How does an antibody grip a surface where acidic side chains lie beside greasy patches and glycine-rich strand? It must cover the nonpolar parts without stranding the charges. The target here is a DUF469 domain-containing protein from Gammaproteobacteria.

Target: MKDNAKRNRRIRKKLRVDEFKELGFEVSWHFPQGTDDAKIDSVIDGLINDVIEVNGLGFAGGGDLEWEGIVCTQKIGQCTDEQRSAVKAYLEGHSLENVEVTELFDLWWG

Starting antibody Fv: VH: QVQLQESGPGLVAPSQSLSITCTVSGFSSRFDFDNWVRQPPGKGLEWLGMINKKGSTTYNSALKSRLSISKDNSKSQVFLKMNSLHTDDTARYYCARGPGIALLYWGQGTTVTVSS VL: DIVLTQSPASLSASVGETVTITCRASGNIYNYLAWYQQKQGKSPQLLVYYRDNLADGVPSRFSGSGSGTQYSLKINSLQPDDFGSYYCQHDLQKGTFGGGTKLEIK

A model of the two together, with the target as the first chain:
Amino acid sequence: MKDNAKRNRRIRKKLRVDEFKELGFEVSWHFPQGTDDAKIDSVIDGLINDVIEVNGLGFAGGGDLEWEGIVCTQKIGQCTDEQRSAVKAYLEGHSLENVEVTELFDLWWG
Amino acid sequence: QVQLQESGPGLVAPSQSLSITCTVSGFSSRFDFDNWVRQPPGKGLEWLGMINKKGSTTYNSALKSRLSISKDNSKSQVFLKMNSLHTDDTARYYCARGPGIALLYWGQGTTVTVSS
Amino acid sequence: DIVLTQSPASLSASVGETVTITCRASGNIYNYLAWYQQKQGKSPQLLVYYRDNLADGVPSRFSGSGSGTQYSLKINSLQPDDFGSYYCQHDLQKGTFGGGTKLEIK
């Protein structure tokens, strides 16, 4: 039992399936033309501190005025629709353009 | 398996421009961005910039005025252009791909020597 | 831009030893720090991302830690294959690298 479970778990982990499935979502937005670096930094710091970190999430992305990124959990895990909504609400609560937040998807298999 | 291969000029004279092409093959995640990194001989890694999926770019602030990154999705190619070359721009130039700026897949790099 | 100060610049150690490499950031980077290994003549390879997540295929004797502005890469039970250069990178917004640490096996 224990040895079989260990071997099956390693395979499932390597393939990113079942309990090792990772769900995340993509985000994108535009800062209005003329937005200075201080404003950009303030919005990004707030996203990271007030939404991403408090939800145990991670963010991978970048940009200047036009931003794209992906939100995932800090460890192997699955983002939730509530977390998607929190990120969306934060971005929509700032003077940003073209805010897009995708459905959850499998980070490895699509 | 994602594979990246850089193709560049090898030797370039000072004050001229550098153009390098990165050809990407294999299946990749929908969240991967393309980055350029260089390494002068015997020195460390220097991030140059990245281009996201929508074509928006971010550059190393010290080099921003001389850099241009672009891509052609139909050819699976990413381009680096650097103007006004100095001998200090001699380096191995890498393209790399990964989620945001974390660099999961690397090309083998191409050496560019800037010399008269 | 964030500046990363990596230490030591070089380090010699014997097989089986435990070593620690540090990376100090000029400001809080919220665990957005990656570690890379570069063997001589080869491209860099991702070891660790977001402070302490191991990339696929990386042995568990590698571990990352830290918070705020101070981060470390620890290599337990050093193997001959571990010699080379190690770089930290801040991987949010702009991809600043540390200056590198050369690890030589005694």

The structures and all effects on binding are a prediction model's plausible guesses, and none has been measured. Antibody residues are marked HC (heavy chain) or LC (light chain) and numbered sequentially along each chain; unmarked residues are the target's. Each step alters the template, the best design so far.

Problem: What follows from HC S to Y at position 29 (CDR-H1) with K to T at position 53 (CDR-H2)?

Solution: The modelled interface improves, and this becomes the template. HC Y29 rests against L107, which serine only grazed. HC T53 gives up a salt bridge to E26 but adds a hydrogen bond to E68. Either the ring's nonpolar cover or the new bond could be responsible.

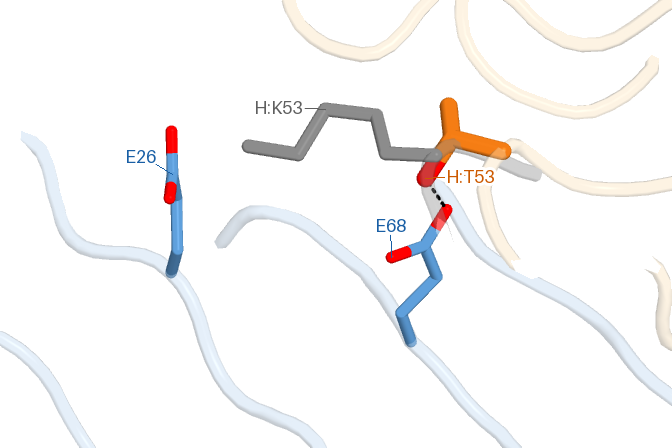
HC K to T at position 53 beside target E26 and E68, with the old side chain gray, the new orange and the target blue. In every panel, a dashed line is a polar contact in that particular model; the discussion ignores those that don't recur across predictions.

Problem: What does HC G to R at position 100, in CDR-H3, do alone?

Solution: Predicted affinity is lower, so the template stays. Glycine brushed A60 and G61, whereas arginine forms a salt bridge with E22. That gain does not explain the decline; losing glycine's flexibility might.

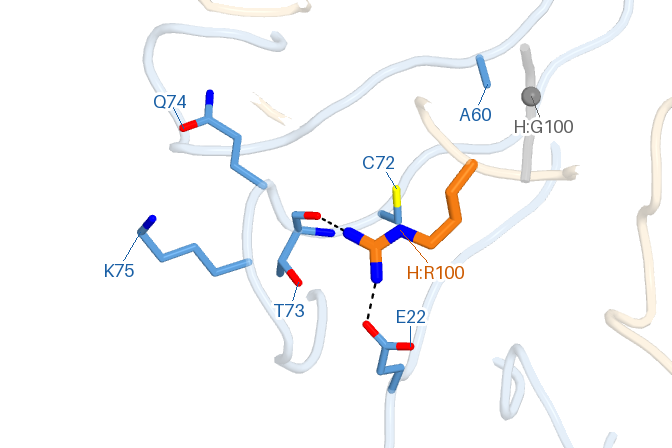
HC G to R at position 100 near target E22 and A60, with the old binder overlaid on the new pose.

Problem: Suppose that substitution comes with HC F to V at position 31, K to R at position 54 and T to S at position 58?

Solution: The set is predicted to be harmful and is dropped. The antibody repositions, and HC R100 and HC R54 pair with E22 and E100, respectively. However, HC V31 lacks the ring's contact with E68 and G69, and HC S58 leaves G63. Lost packing may outweigh the charge pairs.

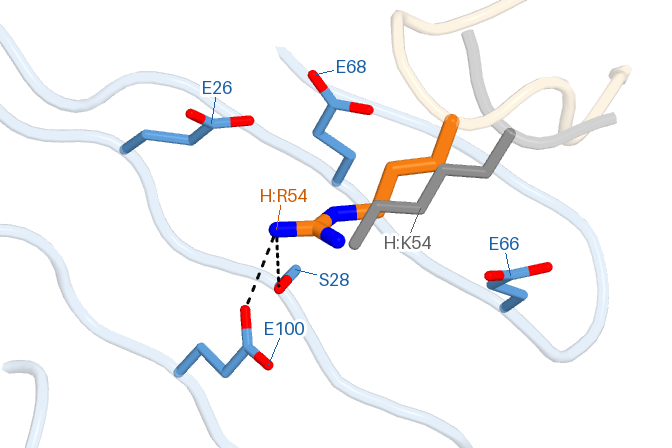
HC K to R at position 54 among target S28, E68 and E100.

Problem: Now combine HC G to R at position 100 with R to K at position 30, N to L at position 52 and S to T at position 56. What happens?

Solution: This design comes out ahead in the prediction and becomes the template. In an altered pose, HC K30 trades the E26 salt bridge for a backbone hydrogen bond with L107 and contact with W108. HC L52 reaches G61, HC T56 hydrogen-bonds to E68, and HC R100 engages E22, C72 and T73. The arginine's value seems to depend on its companions, though none can be credited alone.

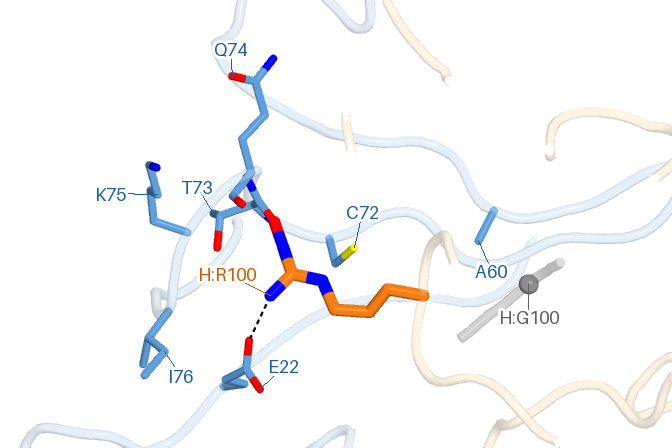
HC G to R at position 100 near target E22, C72 and T73, with the old binder overlaid on the new pose.

Problem: What about HC F to V at position 31, T to S at position 53 and T to I at position 56, plus LC N to S at position 53?

Solution: Predicted binding is essentially unchanged, and the template stands. Both serines preserve their predecessors' hydrogen bonds. HC V31 covers less surface, while HC I56 swaps a hydrogen bond to E68 for contact with E66 and W67. Gains and losses may cancel.

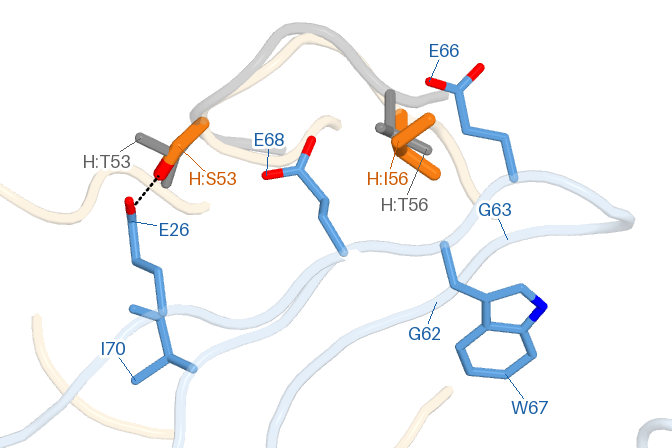
HC T to I at position 56 and T to S at position 53 near target E66, W67 and E68.

Problem: How does HC Y to V at position 29 fare?

Solution: It is predicted to be harmless, but is not adopted. Valine loses tyrosine's contacts with L107 and W108, and HC K30 loses its backbone bond. The ring thus appears dispensable in this template.

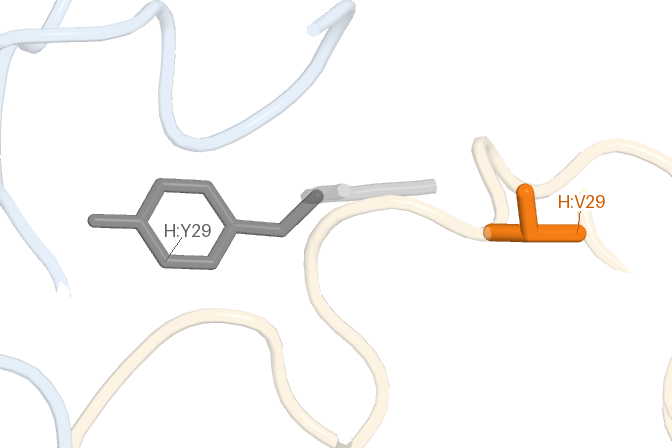
HC Y to V at position 29, with the old binder overlaid on the new pose and no target residue near enough to draw.

Problem: Consider HC F to W at position 31 and L to T at position 52, with LC Y to P at position 30 and Y to R at position 50. What results?

Solution: The modelled interface deteriorates, leaving the template in place. HC W31 loses L107, and HC T52 exchanges G61 contact for a hydrogen bond to E68. LC P30 in CDR-L1 cannot hydrogen-bond to D45 as tyrosine did, and LC R50 in CDR-L2 loses E53. HC T53 and HC T56 also lose backbone bonds to E68, so the cost may be shared.

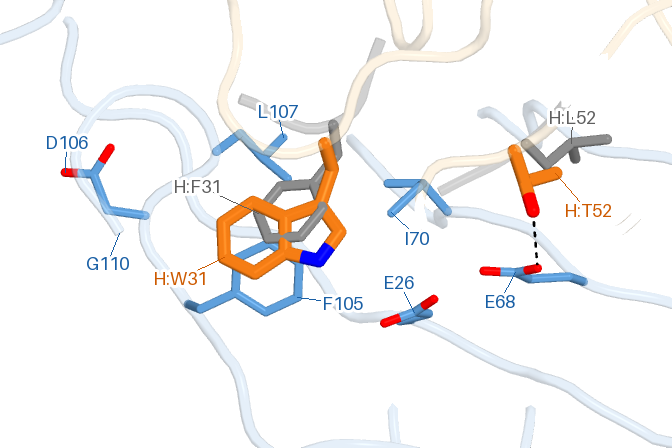
HC F to W at position 31 and L to T at position 52 near target E68, I70 and F105.

Problem: What comes of HC F to R at position 31 with M to T at position 50?

Solution: The prediction is level, so neither is kept. HC R31 still lies against I70 and F105, presumably using its hydrocarbon stem, and adds a salt bridge to E26. HC T50 loses only methionine's faint contact with G61 and G62.

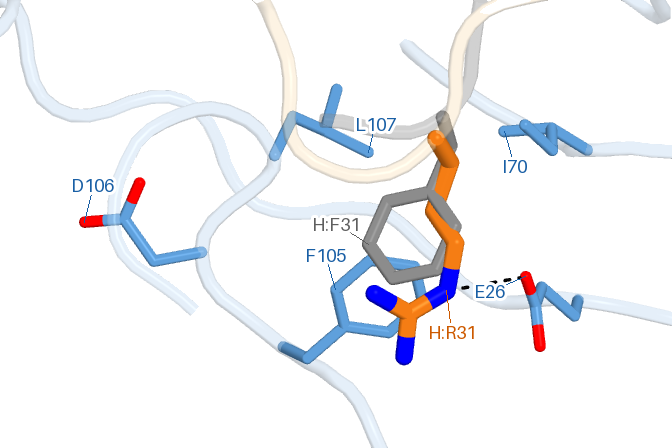
HC F to R at position 31 beside target E26, I70 and F105.

Problem: And HC F to S at position 31 with F to L at position 33?

Solution: By the model, binding is about equally likely, and the template remains. HC S31 retains I70 and F105 but loses E26 and L107; HC L33 retains I70 but loses A60 and G61. Neither CDR-H1 ring seems essential.

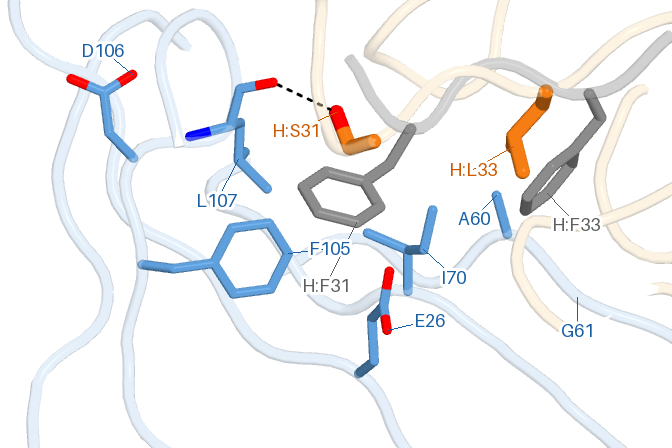
HC F to S at position 31 and F to L at position 33 near target A60, I70 and F105.

Problem: What is the effect of HC L to P at position 52 and T to E at position 53, with LC Y to T at position 50 and L to I at position 92?

Solution: The design falls behind in the prediction and is discarded. LC I92 preserves contact with I48 and F59, but short LC T50 loses tyrosine's hydrogen bonds to E53 and Q74. HC P52 leaves G61, and HC E53 puts an acid near the target's E68. Any of these last three could hurt.

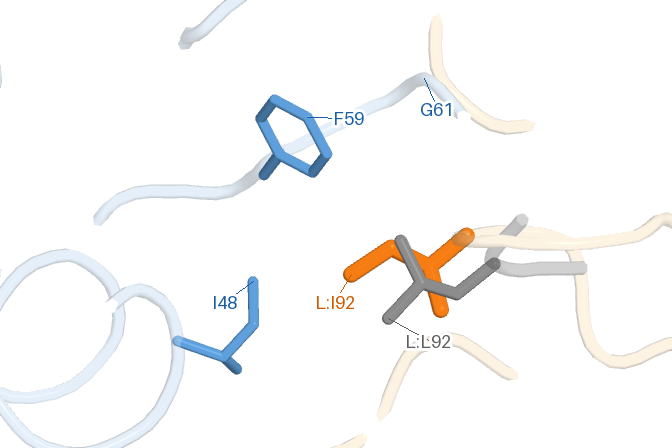
LC L to I at position 92 beside target I48 and F59.

Problem: Take HC K to N at position 54 and R to K at position 100, with LC Y to K at position 30 and N to Y at position 53. What follows?

Solution: Predicted affinity is far lower, and the template holds. HC K100 keeps the E22 salt bridge, LC K30 pairs with D45 but loses N49, and LC Y53 lies against Q74 and K75. HC N54 loses S28 and E100, while neighbouring HC T56 lets go of E68. Disruption of this CDR-H2 network is a plausible contributor.

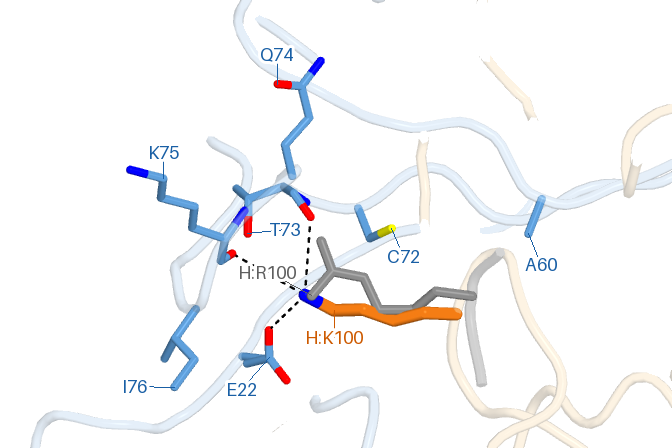
HC R to K at position 100 near target E22, T73 and K75.

Problem: What does HC P to E at position 99 do?

Solution: It is predicted to be helpful and joins the template. Proline made no lasting contact, whereas glutamate lies against W108. Since this substitution stands alone, it earns the credit, perhaps through that contact or a less constrained CDR-H3 backbone.

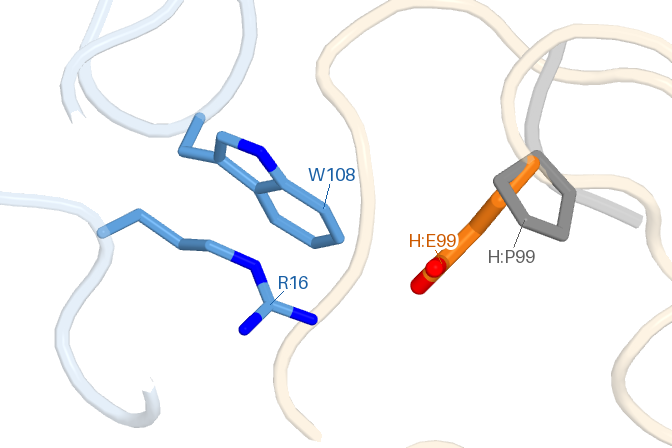
HC P to E at position 99 near target R16 and W108.

Problem: What about HC T to P at position 57 with LC Y to N at position 32?

Solution: The modelled interface deteriorates sharply, and both are rejected. LC Y32 covered I48 and F59 and hydrogen-bonded to the F59 backbone; asparagine scarcely reaches either. Losing that dual role is a likely cause, although HC P57, which gives up only a faint D64 contact, could distort CDR-H2.

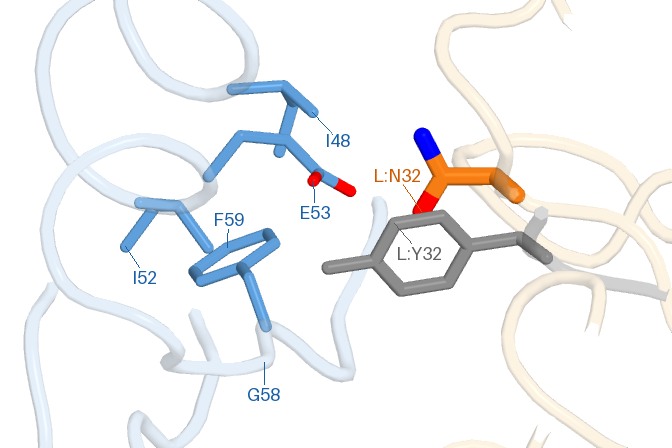
LC Y to N at position 32 beside target I48 and F59.

Problem: How does HC K to Y at position 54 compare?

Solution: The substitution is neutral in the prediction and is not retained. Tyrosine gives up S28 and the E100 salt bridge, but hydrogen-bonds to E26 and keeps the backbone bond to E68. Positive charge here is apparently replaceable.

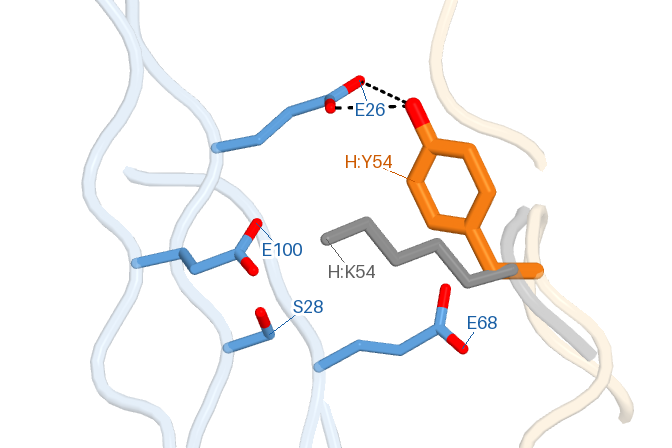
HC K to Y at position 54 among target E26, S28, E68 and E100.

Problem: What follows from HC F to I at position 33 with LC N to K at position 31?

Solution: The design is more likely to bind, by the model, and becomes the template. HC I33 only skims A60, where the ring sat firmly. LC K31 forms a salt bridge with E53, where asparagine had no stable partner. That pairing is the likelier benefit, though it is not tested separately.

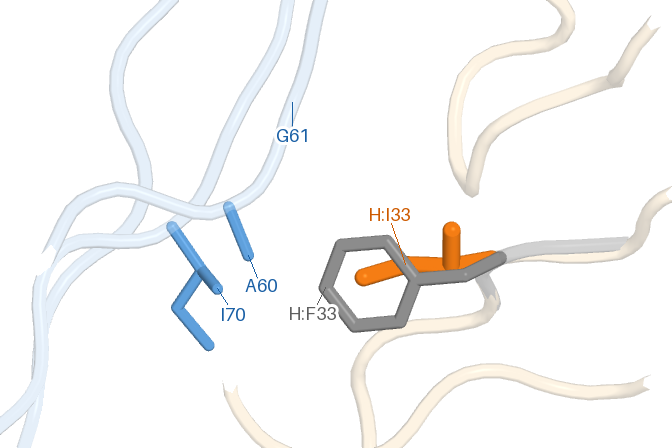
HC F to I at position 33 near target A60, G61 and I70.

This last template is the best overall, with a confidently modelled interface and a prediction far better than the start's: VH: QVQLQESGPGLVAPSQSLSITCTVSGFSYKFDIDNWVRQPPGKGLEWLGMILTKGTTTYNSALKSRLSISKDNSKSQVFLKMNSLHTDDTARYYCARGERIALLYWGQGTTVTVSS VL: DIVLTQSPASLSASVGETVTITCRASGNIYKYLAWYQQKQGKSPQLLVYYRDNLADGVPSRFSGSGSGTQYSLKINSLQPDDFGSYYCQHDLQKGTFGGGTKLEIK

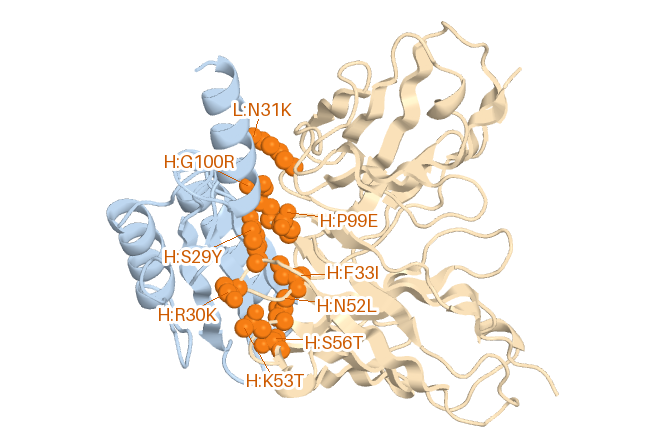
The final complex, target pale blue and antibody pale orange, with side chains that differ from the start as orange spheres.

The predictions favor LC tyrosines at positions 30, 32 and 50, supplying both packing and hydrogen bonds around D45, I48, F59, E53 and Q74, with an aliphatic LC residue 92 against I48 and F59. They favor an HC CDR-H2 that hydrogen-bonds to E68, as in the design with HC T53, HC K54 and HC T56, and cover for W108 from CDR-H1 and HC E99. LC K31 suits E53, while HC R100 suits E22 only in the right context. HC positions 29, 31 and 33 tolerate smaller side chains.

The predictions argue against replacing those LC tyrosines, loosening the hold on E68 or putting proline in CDR-H2, although each is seen only alongside other changes. A new salt bridge alone does not guarantee higher predicted affinity.